Q: The target is the UPF0102 protein CLV93_102361 from Prolixibacteraceae: MTRKSRELGEKGEQIAADYLTRKGYRIIERNWIFDHKELDIIAYDGDDLVFVEVKTRTGYQYEHPLEAISSGKIRNLVTAADIFLRMRNLDVESRFDVITVVFYGEKFELQHYPGAFIPPVN

The starting binder is a nanobody, numbered sequentially rather than by an antibody scheme: QVQLVESGGGMVQPGGSLRLSCAASGFTFSDYNMSWVRRAPGKGPEWVSYINGMGKLKVYADSVKGRFTISRDNAKNTLYLQMNSLKPEDTALYYCARDDLYSDDKDYWGQGTQVTVSS

Here is the predicted structure of the unmutated complex.
């Protein structure tokens, strides 16, 4: 990962966090890491716990924002979420959301896909 | 001897409903995440839904989201799939699978239960 790409990802995540806060979500964790598992943003939407994956791209990239999540990535995300719930003894309904942030120079476009889950393996 | 036995399949008209069950034995059911996978005629396996061991994190393929509900009863060692608003595209052999999160290799699979949606 290049320095420019890492900085872009950090900006995208902050934009997503600000968006979620404005929408009334209560963020409880960011960049949670355990045993090489990573969760970008963890937040309550009312009584539901939401694991938010943030994808950041430039508008000059060719692929659709949702096409990049592999089956292996999905299993890693689900594993991480399960570990988080167990470690925190949380008995709450949970889901995954995806937020995409696409930069066009200094401007950006944000899309929020509540309850989105990425197409399966194969 | 891990066993997974699916049941509840059958023939139904478009718009109909079915409830699939998967009876599990030979392992500590609540320790394992579970999945439903389907195989339509002439196609490879398609992941349908996933549920964690506690039954609180549920995940669905886009094609079934809002129509299917996965659940489990850990006291009865049983996994369920409630299928509503069925479409001809849902016609497939449905398998329950014990999900090995650390390997994409072999999970334990049942024999499958056939779901046929036709007018």
């Amino acid at each position: 990962m290049t320095r420019k790409s890492r900085e872009l990802g950090e900006k995208g995540e902050q934009i997503a966090a600000d968006y979620l806060t404005r929408k009334g979500y209560r963020i409880i964790e960011r960049n949670w890491i355990f045993d090489h598992k990573e969760l970008d943003i963890i937040a309550y939407d009312g009584d539901d716990l939401v694991f938010v994956e943030v994808k950041t791209r430039t508008g000059y990239q060719y692929e659709h924002p949702l096409e990049a999540i592999s089956s292996g990535k999905i299993r890693n995300l689900v594993t991480a979420a399960d570990i988080f719930l167990r470690m925190r003894n949380l008995d709450v309904e949970s889901r995954f959301d995806v937020i995409t942030v696409v930069f066009y120079g200094e401007k950006f476009e944000l899309q929020h896909y509540p309850g989105a889950f990425i197409p399966p393996v194969n | 001897q891990v066993q997974l036995v699916e049941s509840g399949g059958g023939m139904v008209q478009p718009g109909g409903s079915l409830r699939l069950s998967c009876a599990a034995s030979g392992f500590t059911f609540s320790d394992y995440n579970m999945s439903w996978v389907r195989r339509a005629p002439g196609k490879g396996p398609e992941w349908v839904s996933y549920i964690n061991g506690m039954g609180k994190l549920k995940v669905y393929a886009d094609s079934v989201k809002g129509r299917f509900t996965i659940s489990r009863d850990n006291a009865k060692n049983t996994l369920y799939l409630q299928m509503n608003s069925l479409k001809p595209e849902d016609t497939a052999l449905y398998y329950c699978a014990r999900d090995d999160l650390y390997s994409d290799d072999k999970d334990y699979w049942g024999q499958g239960t056939q779901v046929t949606v036709s007018s």

Where does it sit?

A: Its CDR2 lies against target helix residues V78, A81 and D82 and the stretch from D91 to F96, while CDR3 reaches target R75 and T79. Every structure and outcome here is a computed prediction, not a laboratory measurement.

Q: The first step combines S30D in CDR1 with D100G and D104S in CDR3. What happens?

A: S30 grazes target R86, D104 grazes target R75, and the D100 backbone hydrogen-bonds to that same R75. Predicted binding is reduced. The variant has no reliable placement, so contacts cannot show which replacement is responsible.

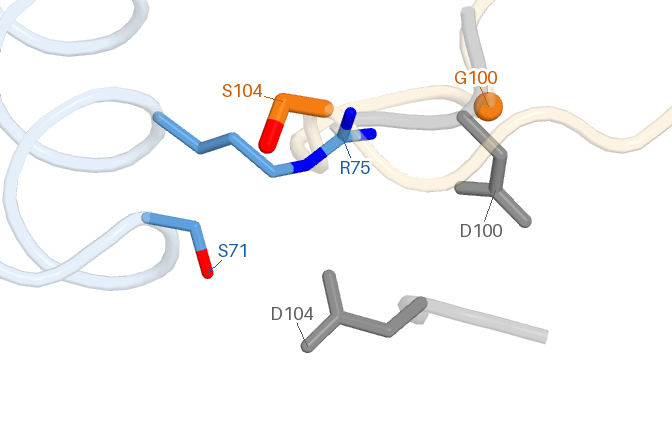
D104S and D100G overlaid on the earlier pose near target S71 and R75, with old side chains gray, new ones orange and target residues blue. The close-ups each come from a single predicted structure, whose polar contacts are dashed; only those that persist from model to model count as bonds in the text.

Q: What about M54K alone, in CDR2?

A: M54 has no consistent partner on the target, and the replacement leaves predicted binding essentially unchanged. The lysine finds no steady partner either, while binder N52 and L57 lose their packing on target D82 and V78, respectively. The starting design stays.

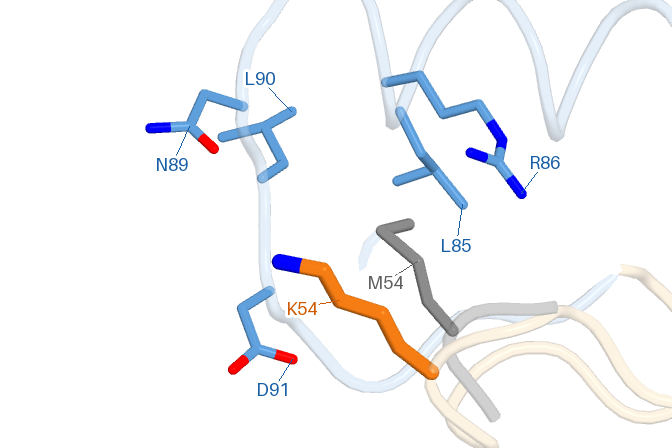
M54K beside target L85, R86, N89, L90 and D91.

Q: And G53D, K56L and V59Y, all in CDR2?

A: G53 brushes target D82 and R86. K56 forms salt bridges with target D91 and E93 and pairs backbones with target S94, while V59 rests on target V78, F96 and F117. Predicted binding is reduced, with no dependable pose. Lost charge pairing and crowding are both plausible causes.

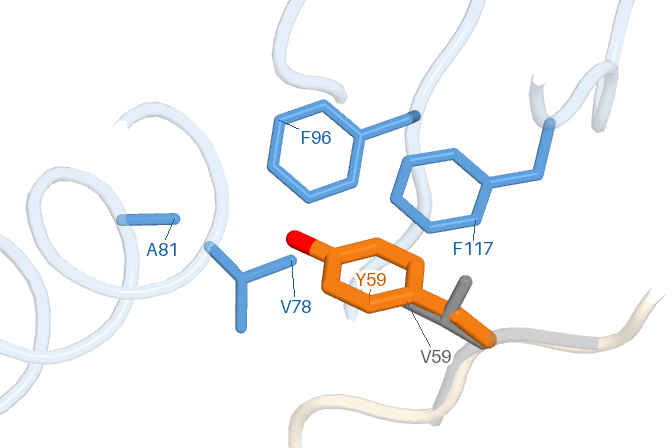
V59Y overlaid on the earlier pose among target V78, A81, F96 and F117.

Q: How do G53Q, K56N and L57N fare in that loop?

A: G53 and K56 start with the contacts just described, and L57 lies against target V78, A81, S94 and F96. Here too predicted binding is reduced, and no clear pose emerges. Polar asparagine may suit the leucine's largely hydrophobic patch poorly, though its effect is not isolated.

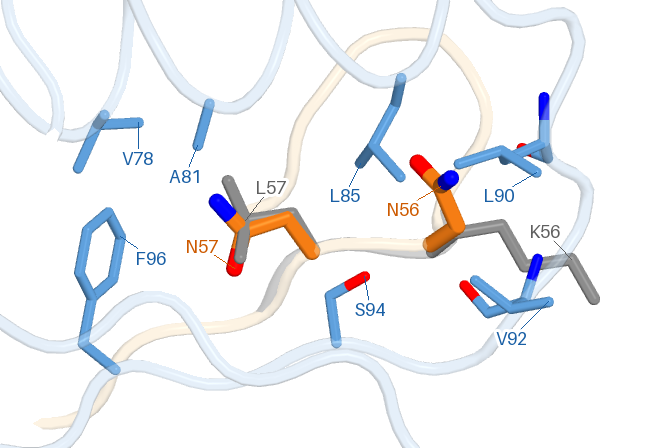
K56N and L57N overlaid on the earlier pose near target V78, V92, S94 and F96.

Q: Suppose M54K comes with D99T and D104P in CDR3?

A: M54 has no steady contact, D99 makes a salt bridge with target R75, and D104 only skims that arginine. Predicted binding is improved, making this the best design so far. K54 now packs against target D91 and P104 against target R75, which T99 hardly reaches. Binder L57 gains target L85, although binder N52 loses target D82 and binder K56 loses its salt bridge to target E93. Since M54K alone is neutral, the CDR3 changes probably matter, perhaps through proline stiffening the loop.

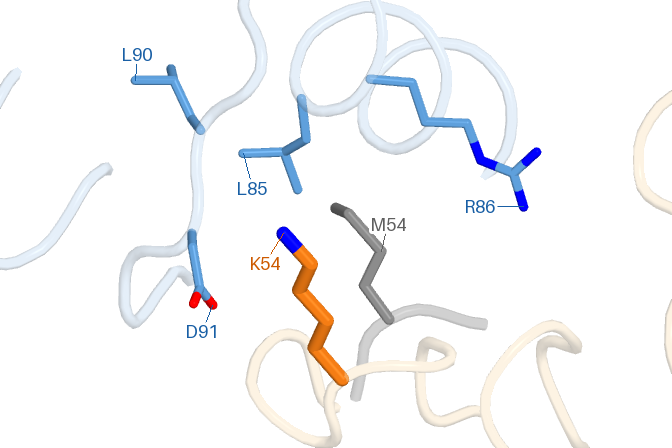
M54K with target L85, R86, L90 and D91.

Q: With those three carried forward, what does V59Y do by itself?

A: V59 sits against target V78, F96 and F117. Predicted binding is sharply reduced, and the binder has no trustworthy placement. This hydrophobic spot probably fits a compact valine but lacks room for tyrosine's ring and hydroxyl.

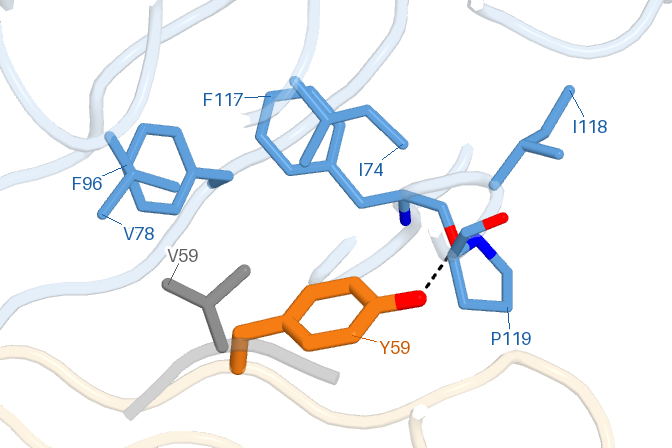
V59Y among target I74, V78, F96, F117 and I118.

Q: And L57D by itself?

A: L57 touches target L85, S94 and F96. With aspartate there, predicted binding is greatly reduced and no convincing pose remains. The likely cost is burying a charge against nonpolar side chains, which cannot replace the water it gives up.

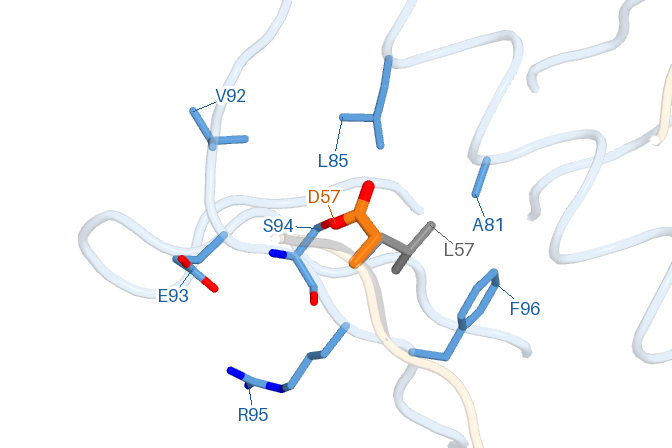
L57D overlaid on the earlier pose near target A81, L85, S94 and F96.

Q: What comes of N33F, in CDR1?

A: In the best design so far, N33 hydrogen-bonds to target D82. Predicted binding is improved, and the replacement is kept. F33 lies against target V78 and D82, and binder Y102 gains target T79, while binder Y50 loses target V78. Covering this helix face with a nonpolar group seems worth more than the hydrogen bond.

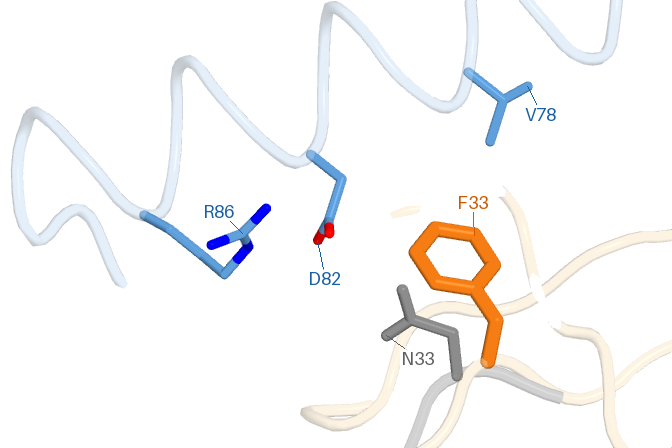
N33F beside target V78, D82 and R86.

Q: How about L57F with D100Y and L101M in CDR3?

A: L57 contacts target L85, S94 and F96, the D100 backbone bonds to target R75, and L101 meets target T79 and D82. The combination reduces predicted binding. Yet F57 keeps the leucine's partners and adds target F51, V78, A81 and R95. Y100 retains the backbone bond, and M101 covers target R75, V78 and T79. Binder V59 loses target F96 and binder D62 loses target I118, so the larger residues may shift the fit, but the contacts give no clear explanation.

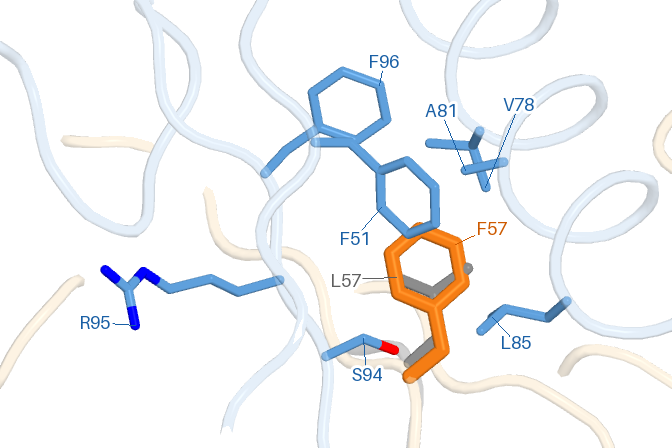
L57F among target F51, V78, A81, L85 and F96.

Q: What follows from F29L and F33D in CDR1, plus G53A?

A: Of these, only F33 steadily touches the target, at V78 and D82. Predicted binding is reduced. L29 and A53 make no lasting contact, while D33 puts a negative charge near target D82. Repulsion and lost packing probably outweigh the new contacts of binder Y50 with target V78 and binder Y102 with target D82.

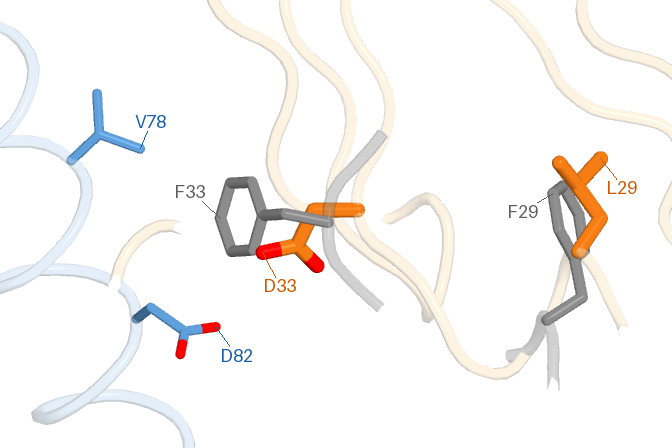
F33D and F29L with target V78 and D82.

Q: And a step combining F33N, K56N and D100N?

A: F33 covers target V78 and D82, K56 runs along target D91 to S94, and the D100 backbone holds target R75. Predicted binding is heavily reduced, leaving no reliable pose. Undoing the favorable N33F likely contributes, and removing the lysine's salt bridge may add to it.

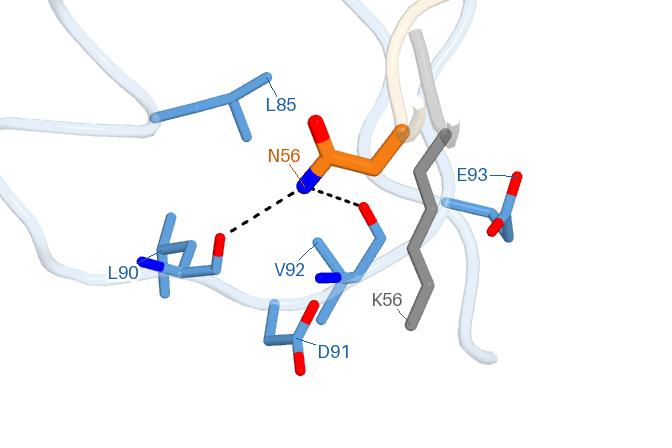
K56N near target L85, L90, D91, V92 and E93.

Q: Within CDR3, what do L101R, P104D and D107E do?

A: L101 leans on target T79 and D82, while target R75 packs against binder P104 and forms a salt bridge with binder D107. The result is reduced predicted binding. E107 keeps the bridge, but R101 lands near the like charge of target R86, D104 scarcely meets target R75, and binder D100 loses its backbone bond. Repulsion and a looser loop are both possible reasons.

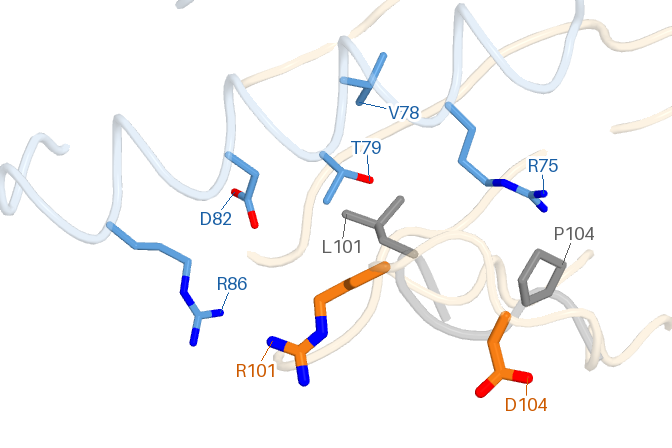
L101R and P104D with target R75, T79, D82 and R86.

Q: What about F33L, K54R and D100G together?

A: Beforehand, F33 touches target V78 and D82, K54 touches target D91, and the D100 backbone bonds to target R75. Predicted binding is greatly improved, and all three carry forward. L33 settles on target V78 and T79. R54 adds a salt bridge to target D91 and a hydrogen bond to target N89, and G100 keeps the backbone bond. Binder D31, W47 and Y50 pick up target R86, S71 and V78, respectively. Arginine's broad charged tip may serve two partners while the smaller leucine makes room for neighbors, but no replacement can be credited alone.

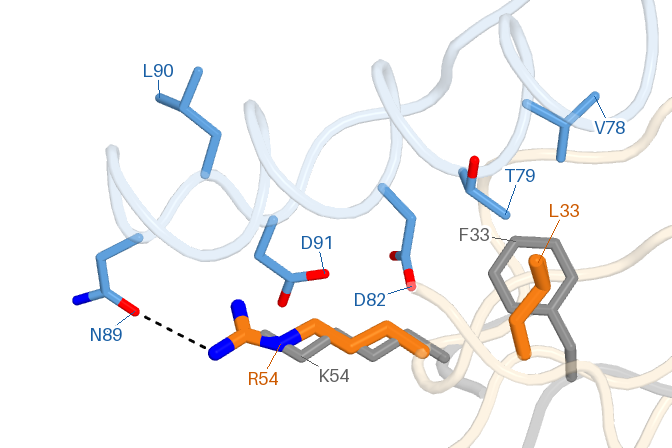
F33L and K54R with target V78, T79, D82, N89 and D91.

Q: From there, how do R54K, K56N and Y102F compare?

A: R54 engages target N89 and D91. K56 packs along target D91, V92 and E93, with a salt bridge to the aspartate, and Y102 in CDR3 touches target I83. Predicted binding comes out reduced. F102 keeps its contact, and K54 retains only the salt bridge. N56 hydrogen-bonds to the target backbone but lacks the lysine's packing and charge, suggesting that the cost lies in CDR2.

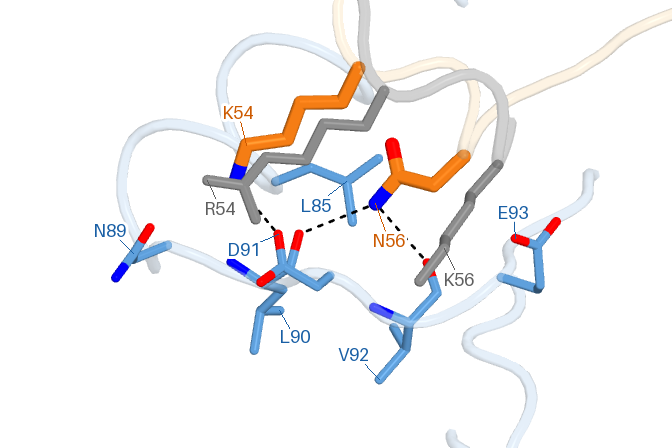
K56N and R54K near target N89, L90, D91, V92 and E93.

Q: What if K56N comes with L57V and, in CDR3, S103D?

A: K56 has those same contacts, L57 rests on target L85, S94, R95 and F96, and S103 just brushes target R75. Predicted binding is strongly reduced, with no credible pose. Shortening two adjacent CDR2 side chains may remove too much packing at once.

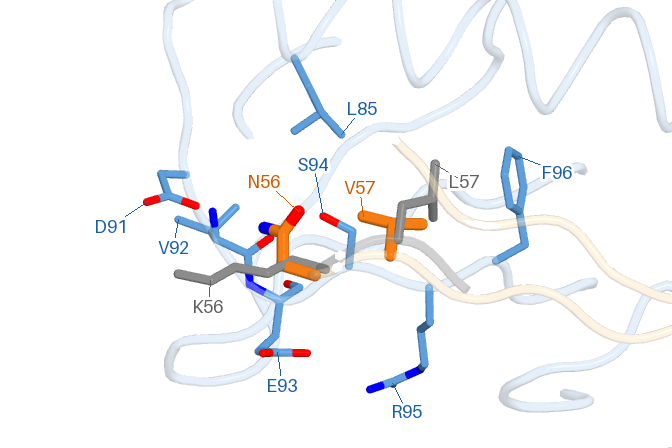
L57V and K56N overlaid on the earlier pose near target L85, D91, S94 and F96.

Q: And R54A, K56H and L101V?

A: R54 and K56 both form salt bridges with target D91, and L101 spans target T79, D82, I83 and R86. This step reduces predicted binding. A54 hardly reaches the target, H56 keeps packing and hydrogen bonds but has no salt bridge, and V101 touches only target T79 and I83. Weaker charge pairing and thinner helix coverage are the likely costs.

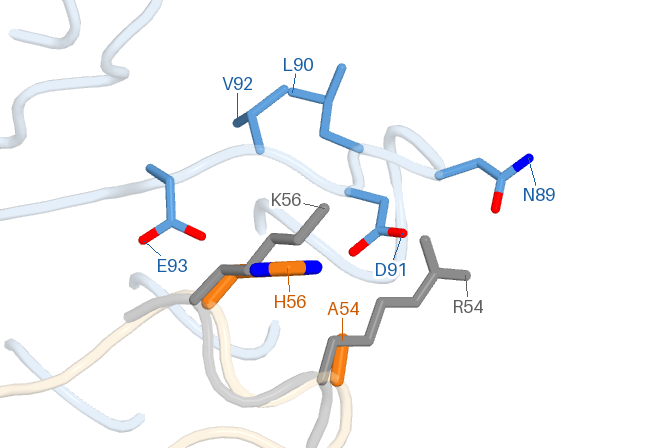
K56H and R54A beside target N89, L90, D91, V92 and E93.

Q: Which design ranks highest overall?

A: The one carrying N33L, M54R, D99T, D100G and D104P relative to the start. Its predicted binding is greatly improved, and its interface is modelled with confidence.

Its sequence is: QVQLVESGGGMVQPGGSLRLSCAASGFTFSDYLMSWVRRAPGKGPEWVSYINGRGKLKVYADSVKGRFTISRDNAKNTLYLQMNSLKPEDTALYYCARTGLYSPDKDYWGQGTQVTVSS

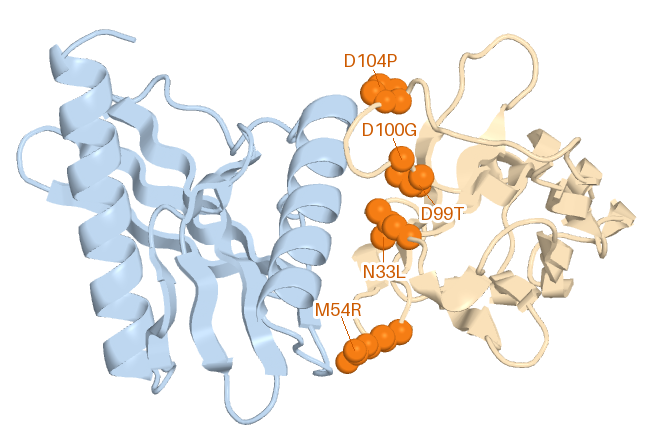
The whole final complex, with the target pale blue, the binder pale orange and side chains that differ from the start as orange spheres.

Q: So what does this target want from a binder?

A: The predictions favor a closely fitted hydrophobic center, with binder L57 on target L85 and F96 and binder V59 on target V78, F96 and F117. Along the target helix, they favor nonpolar side chains at binder positions 33 and 101, both leucine in the best design.

Beside target D91, they favor long, positive side chains, as in binder R54 and K56, with the latter also pairing backbones with target S94. Every variant replacing K56 ranks lower, though none changes it alone. Target R75 is held by the backbone of binder position 100, where glycine suffices, and by a salt bridge from binder D107.

The clearest things to avoid in the binder are aspartate at 57 and tyrosine at 59. Steps with several replacements also argue, less directly, against resizing L57, placing an acid at 33 near target D82, or placing a positive charge at 101 near target R86.